Engineer: The target is pyridoxine/pyridoxamine 5'-phosphate oxidase from Micrococcales: MTLDPQDRAAIAAHVREEGRGIVATVTPDGEPEAALVGITALDDGTLIFNVVPWARKLANIEANGRAAVVVGTTARVSVQFEGAATITEGDEAEHFAAEFERLMPGSKSRYEGYEVVVVRPEWLRVYDVSHRPPLVVEAAW

The starting antibody Fv, numbered sequentially along each chain, is: VH: EVQLQQSGAELVRPGASVKLSCTASGFTITRVSMHWVKQRPEQGLEWIGRIDAKYGDTEYDPSFQGKATITADTSSNTAYLELSSLTSEDTAVYYCTRARRRGIAGFDYWGQGTSVTVSS VL: DIQMTQSPASLSASVGETVTITCRASGNIEHWFAWYQQKQGKSPQLLVYNANELEDGVPSRFSGSGSGTQYSLKINSLQPEDFGSYYCQHLLYDAPRTFGGGTKLEVK

Predicted complex (target, then binder):
Amino acid sequence: MTLDPQDRAAIAAHVREEGRGIVATVTPDGEPEAALVGITALDDGTLIFNVVPWARKLANIEANGRAAVVVGTTARVSVQFEGAATITEGDEAEHFAAEFERLMPGSKSRYEGYEVVVVRPEWLRVYDVSHRPPLVVEAAW
Amino acid sequence: EVQLQQSGAELVRPGASVKLSCTASGFTITRVSMHWVKQRPEQGLEWIGRIDAKYGDTEYDPSFQGKATITADTSSNTAYLELSSLTSEDTAVYYCTRARRRGIAGFDYWGQGTSVTVSS
Amino acid sequence: DIQMTQSPASLSASVGETVTITCRASGNIEHWFAWYQQKQGKSPQLLVYNANELEDGVPSRFSGSGSGTQYSLKINSLQPEDFGSYYCQHLLYDAPRTFGGGTKLEVK
């Protein structure tokens, strides 16, 4: 019933089902910032989203290479991710853009100028409120 | 280094068609959007349209619908602009240019231009 | 579709002066906007992308500003090589990427 955080493909399927998440980043001065994004995941757990090149979250990722992500904010099961964030370039960007477009048809990642960001989680927490008390399980990846 | 090499000048009669070429070096056209721009004598720049050779998408300014056809040949790394039913209004320099898919809103490299003269 | 209104159409200035060229968009284009320079007989060249970022090799005396519907290109301390024509352009996705009418910058 509860998502197994060691099952990367099951976690990724949950991210794809939710389709949106909150990405949190930190400014160079240590201030937290968060924004809602369209987000998907590959079966290895890699998270993908796109963003305009003038977005504040891009400057934050450029400065420190870190992000946190929450998906399922209105679902009975939410997943928290923490890990490395990369602004992709060259062949890597085109690969992840193609995967995003395959998984989320009509994506803006085909538009000229958009950036493609990946988050590679190092830690996650599954929080399942369908139980009393809620079930909480964590994993390191 | 990035270069866009365009085909040579064209002198054509009204009613004919012409096909202009733009060969890229230093990058692969499937990694960018290729655009075409018209400049008539003593006039400004007019956007004609674009092709994304990776996805096969084309887009045209409404004023060039039915006039212009943009294609690409990925094996020769070349984009093409075909102009049909030529009139004196088509006399212009035609530029090819690119837009990177990532990070930049702007046309960062331009070809040298191809002069098309339509005269009877 | 979005129209770009560029002004002035022509401008005379001396070396060492500071000039400003403006563009107004008929609809919101955020930072989907660029400036180009075209010298007589040459192809256009990108000066500013994303409304306010200088292309590599462009001198710091050039600066772009604005967002939404109002944009400016400022050239501090004009040099002889800065004379020529300037064009703005919007690059909003899914719309014709229209140019402004141009500004001819002439000496004196």

Analyst: Every structure and binding change here is a computational prediction, not an observation.

Engineer: What does heavy threonine 28 to serine do? The threonine has no stable target contact.

Analyst: The mutant scores level with the starting design, which remains the current lead. Serine makes no lasting contact either, so the lost methyl probably matters little.

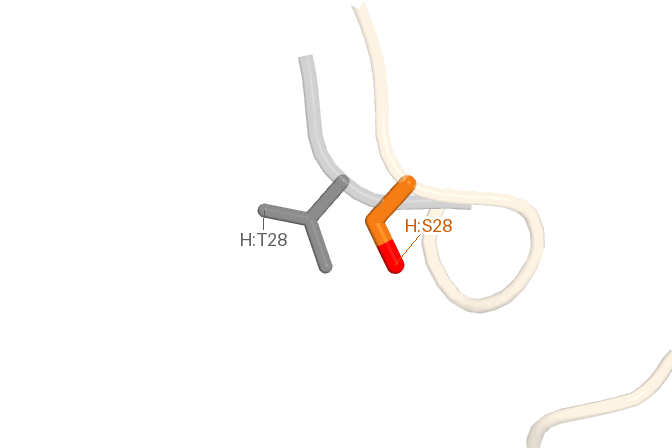
Heavy threonine 28 to serine, with the old side chain gray and the new orange; target residues, blue in these close-ups, are too distant to appear. Each close-up shows one of several predicted models, with close polar atoms joined by dashes; a bond that most other predictions lack is treated as absent in the text.

Engineer: And heavy tyrosine 55 to isoleucine with heavy arginine 102 to lysine?

Analyst: Tyr55 rests against target Glu101 and Arg110. Arg102 salt-bridges target Glu94, hydrogen-bonds to the backbone of Ser109 and Tyr114, and touches Ala93 and Val116. This mutant scores far below the lead, with no reliable placement on the target. Isoleucine lacks the ring and lysine offers fewer hydrogen bonds; either could be responsible.

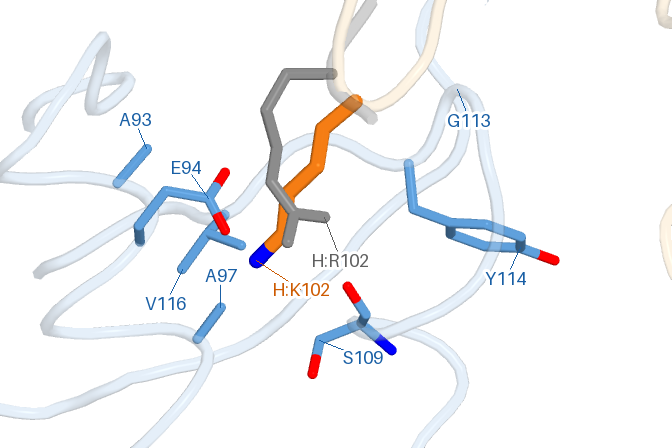
Heavy arginine 102 to lysine, overlaid on the lead's pose near target Glu94, Ser109 and Tyr114.

Engineer: What about heavy arginine 102 to phenylalanine, plus light glutamate 30 to tryptophan? That glutamate lies against target Trp54.

Analyst: Binding is much less likely, by the model, and the pose is uncertain. Phenylalanine cannot supply arginine's salt bridge or hydrogen bonds, though the bulky tryptophan may also interfere.

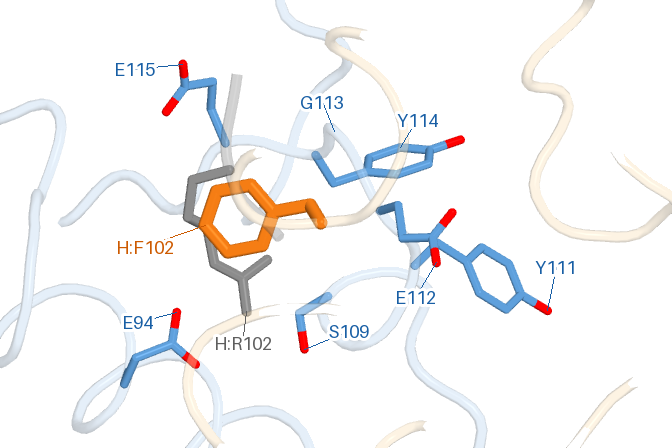
Heavy arginine 102 to phenylalanine, overlaid on the lead's pose near target Glu94, Ser109 and Tyr114.

Engineer: Heavy Arg31 forms a salt bridge with target Asp91. How does arginine 31 to lysine fare?

Analyst: It scores about the same, so the lead stays. Lysine keeps the bridge, suggesting that either positive side chain serves.

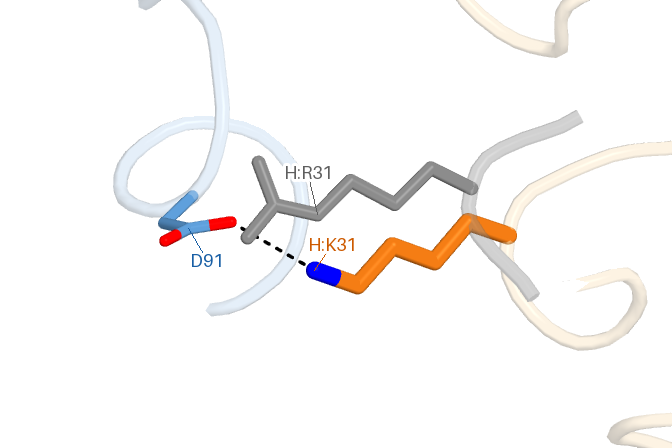
Heavy arginine 31 to lysine beside target Asp91.

Engineer: What happens with heavy alanine 99 to threonine and light tyrosine 93 to glutamate?

Analyst: Ala99 touches target Glu112, while Tyr93 hydrogen-bonds to target Lys108 and nestles against it, Tyr111 and Tyr114. The pair scores below the lead. Thr99 adds a hydrogen bond to Glu112, but Glu93 trades the tyrosine's contacts for packing and a backbone hydrogen bond at target Arg110. Heavy Arg101 also loses its salt bridge to target Glu94. The lost aromatic packing may outweigh the gains.

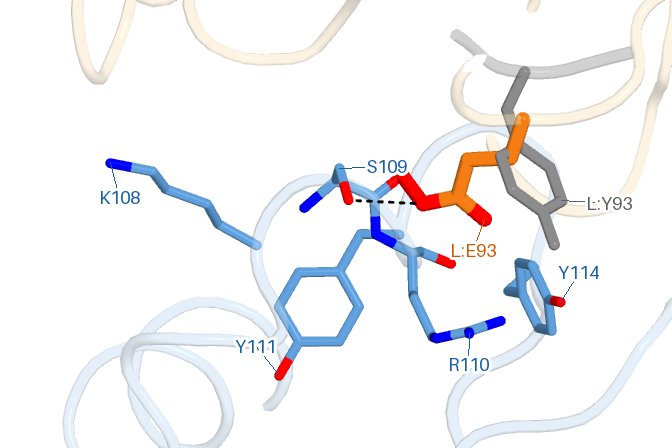
Light tyrosine 93 to glutamate near target Lys108, Arg110, Tyr111 and Tyr114.

Engineer: And heavy arginine 101 to lysine with light aspartate 94 to glutamine?

Analyst: Besides bridging to target Glu94, Arg101 bonds backbone to backbone with target Gly113; Asp94 leans on target Tyr111. By the model, this mutant is more likely to bind, and it becomes the current lead. Lys101 gives up the bridge but touches target Arg110 and adds a backbone bond to Tyr114, while Gln94 gains a hydrogen bond to Tyr111. Elsewhere, light Glu30 gains one to target Trp54 and heavy Ser33 loses one to target Glu112. A closer fit along the target loop may explain the improvement, though neither mutation can be credited alone.

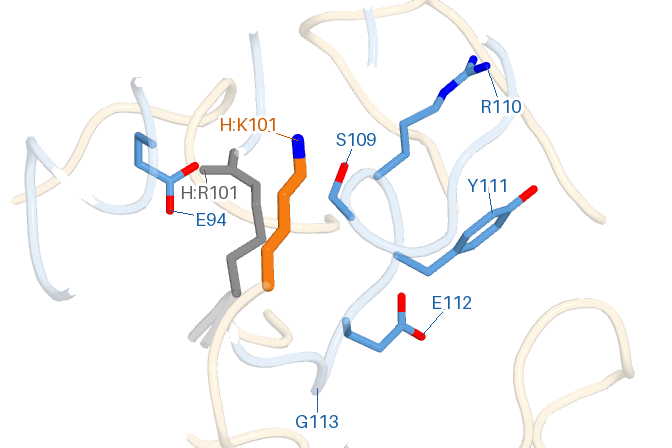
Heavy arginine 101 to lysine near target Glu94, Arg110 and Gly113.

Engineer: On that lead, what about heavy tyrosine 55 to asparagine and heavy arginine 100 to alanine?

Analyst: Tyr55 still meets target Glu101 and Arg110, and Arg100 has a backbone bond to target Gly113. The score falls far below the lead's, and no dependable pose emerges. Asparagine may be too small to replace the ring, or alanine may alter the shape of CDR-H3.

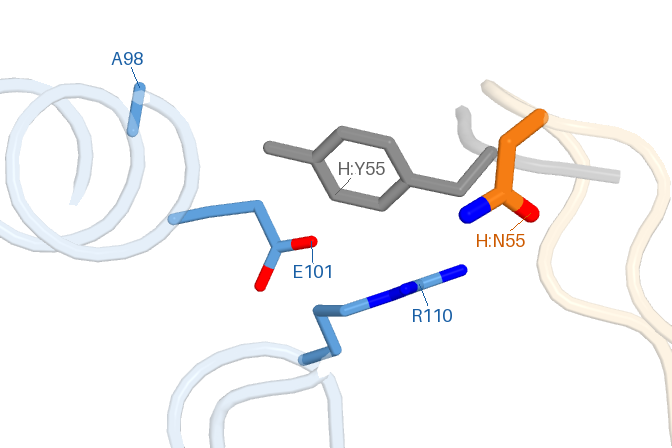
Heavy tyrosine 55 to asparagine, overlaid on the lead's pose near target Ala98, Glu101 and Arg110.

Engineer: Heavy Ser33 only grazes target Glu112, and heavy Lys54 just brushes target Ala98. Suppose we take serine 33 to lysine and lysine 54 to leucine?

Analyst: That mutant is less likely to bind, by the model. Lys33 salt-bridges Glu112 and hydrogen-bonds to the backbone of target Arg110, while Leu54 finds no stable partner. Heavy Arg31, Tyr55 and Arg102 each lose some packing, so the long lysine may gain its bonds by displacing its neighbors.

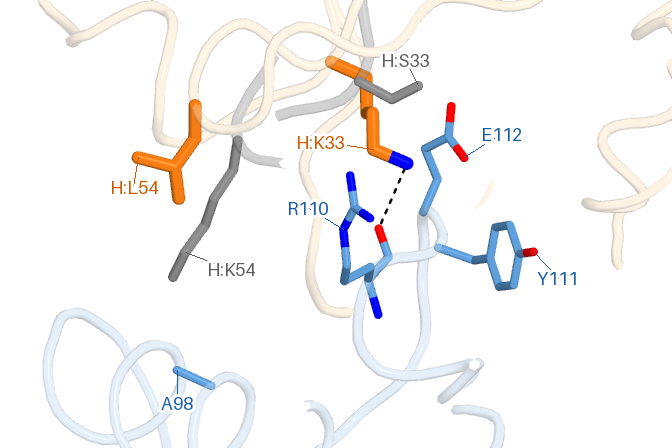
Heavy serine 33 to lysine and lysine 54 to leucine, with target Ala98, Arg110 and Glu112.

Engineer: How about heavy serine 33 to threonine with light tyrosine 93 to phenylalanine? Tyr93 now simply packs against target Lys108, Tyr111 and Tyr114.

Analyst: This one scores above the current lead and replaces it. Thr33 packs against target Glu112 and restores the hydrogen bond, and Phe93 keeps all three of tyrosine's partners. Threonine's methyl may steady its hydroxyl, while the ring alone seems sufficient at light 93. Their separate contributions are unknown.

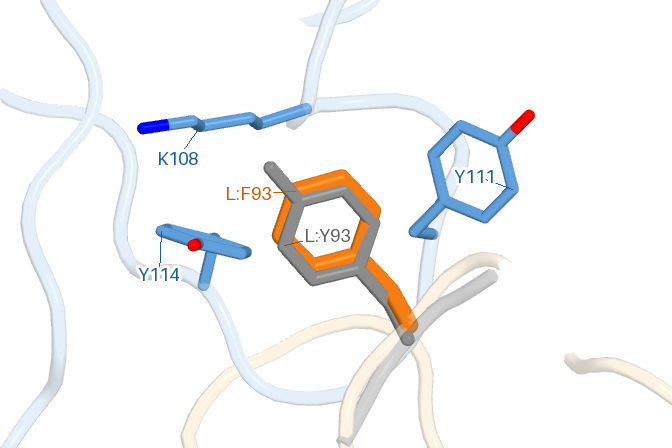
Light tyrosine 93 to phenylalanine among target Lys108, Tyr111 and Tyr114.

Engineer: What comes of light tryptophan 32 to methionine with light phenylalanine 93 to tyrosine?

Analyst: Trp32 spans target Val52, Trp54, Glu112, Gly113 and Tyr114, and Phe93 has the contacts just described. The mutant scores far below the lead and cannot be placed with confidence. Earlier leads tolerate Tyr93, so suspicion falls on methionine, which lacks tryptophan's broad, rigid face.

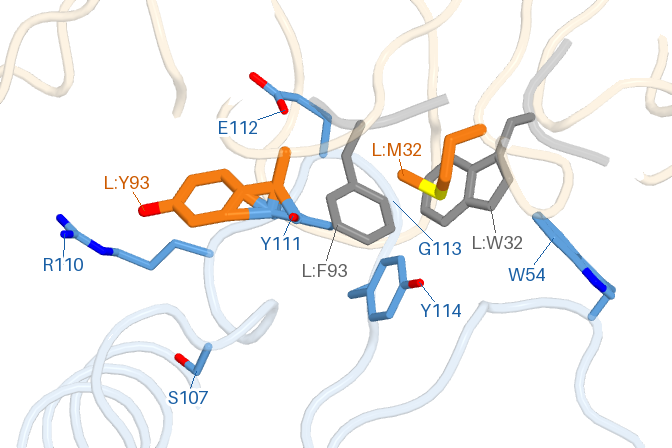
Light tryptophan 32 to methionine and phenylalanine 93 to tyrosine, near target Trp54, Tyr111 and Tyr114.

Engineer: And heavy tyrosine 55 to threonine alone, where the ring meets target Glu101 and Arg110?

Analyst: The model makes binding far less likely and settles on no clear pose. This single mutation shows that Tyr55 matters, presumably because a short side chain cannot cover both target residues. That fits the isoleucine and asparagine mutants too.

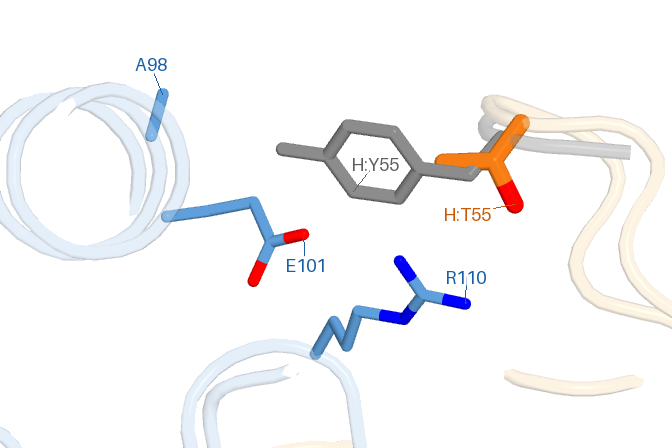
Heavy tyrosine 55 to threonine, overlaid on the lead's pose near target Ala98, Glu101 and Arg110.

Engineer: Heavy Ala105 has no consistent target contact. What does alanine 105 to valine do?

Analyst: It scores above the lead and is carried forward. Valine reaches target Trp54, probably filling a small hydrophobic gap. Heavy Arg50 also gains a hydrogen bond to the backbone of target Arg110, although light Trp32 and heavy Arg102 shed some packing.

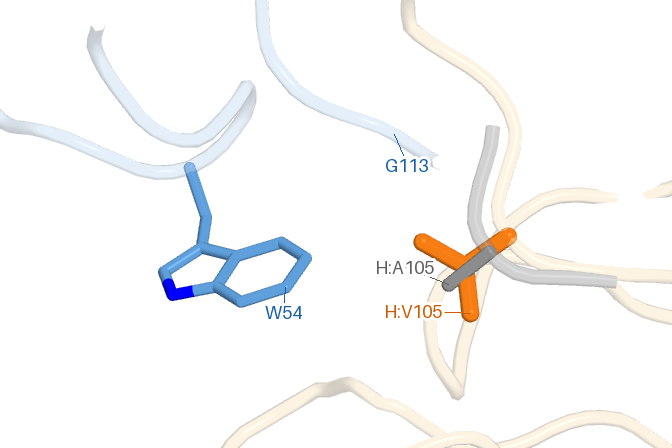
Heavy alanine 105 to valine beside target Trp54 and Gly113.

Engineer: From that contact with target Trp54, what about heavy valine 105 to leucine?

Analyst: Leucine scores far below valine, with no trustworthy pose. The space seems to fit a compact branched side chain, and a longer one probably crowds it.

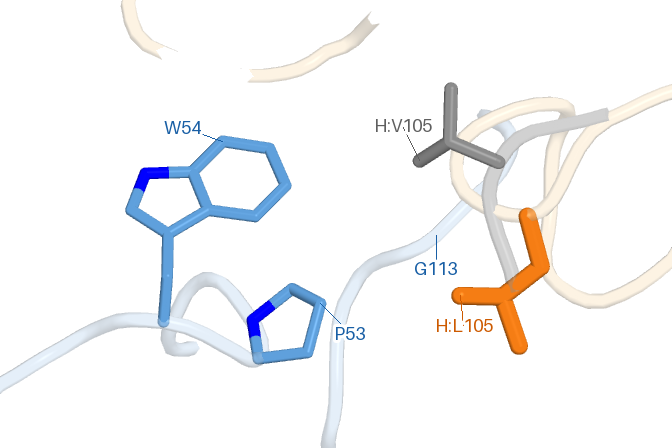
Heavy valine 105 to leucine, overlaid on the lead's pose near target Pro53, Trp54 and Gly113.

Engineer: And heavy arginine 50 to lysine with heavy arginine 102 to glutamine?

Analyst: Arg50 salt-bridges target Glu112, touches Tyr111 and bonds to the Arg110 backbone. Arg102 still holds target Glu94 and the Ser109 and Tyr114 backbone. By the model, the mutant is much less likely to bind. Lys50 keeps only the salt bridge, and Gln102 merely touches target Ala93 and Tyr114. Heavy Lys101 picks up Glu94, but apparently cannot make up for the arginines' lost bonds.

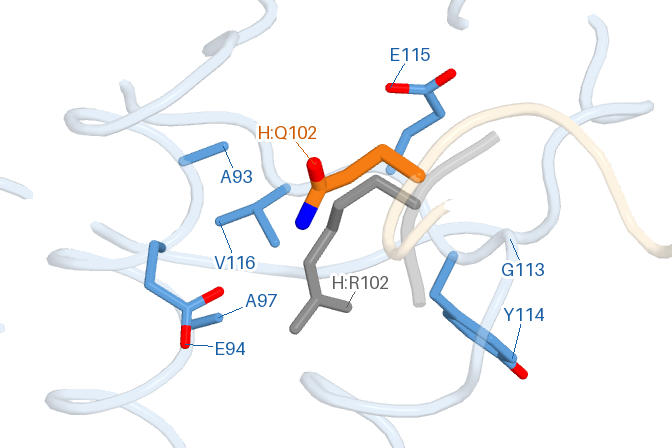
Heavy arginine 102 to glutamine near target Ala93, Glu94 and Tyr114.

Engineer: Which design is best overall, and what does this target want?

Analyst: The lead with heavy Thr33, Lys101 and Val105 and light Phe93 and Gln94 scores far above the start, with a confidently predicted interface: VH: EVQLQQSGAELVRPGASVKLSCTASGFTITRVTMHWVKQRPEQGLEWIGRIDAKYGDTEYDPSFQGKATITADTSSNTAYLELSSLTSEDTAVYYCTRARKRGIVGFDYWGQGTSVTVSS VL: DIQMTQSPASLSASVGETVTITCRASGNIEHWFAWYQQKQGKSPQLLVYNANELEDGVPSRFSGSGSGTQYSLKINSLQPEDFGSYYCQHLLFQAPRTFGGGTKLEVK

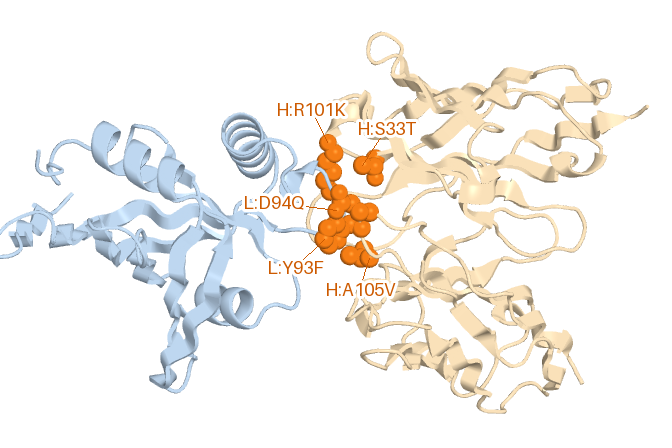
The final complex, target pale blue and binder pale orange, with side chains that differ from the start as orange spheres.

The predictions favor a close fit around the target loop from Tyr111 to Tyr114. Its Glu112 takes salt bridges from heavy Arg50 and light Arg97, and hydrogen bonds from heavy Thr33 and His35. Heavy Lys101 and Gly103 pair with its backbone, and light Phe93 and Gln94 meet Tyr111. Target Asp91 accepts either arginine or lysine at heavy 31, while target Glu94 appears best served by heavy Arg102, though that residue is never changed alone.

They also favor aromatic rings at heavy 55, light 32 and light 93, and valine at heavy 105 against target Trp54. They argue against shrinking heavy Tyr55 or lengthening heavy Val105 and, less certainly, against replacing heavy Arg50 or Arg102, or adding charge at heavy 33 or light 93.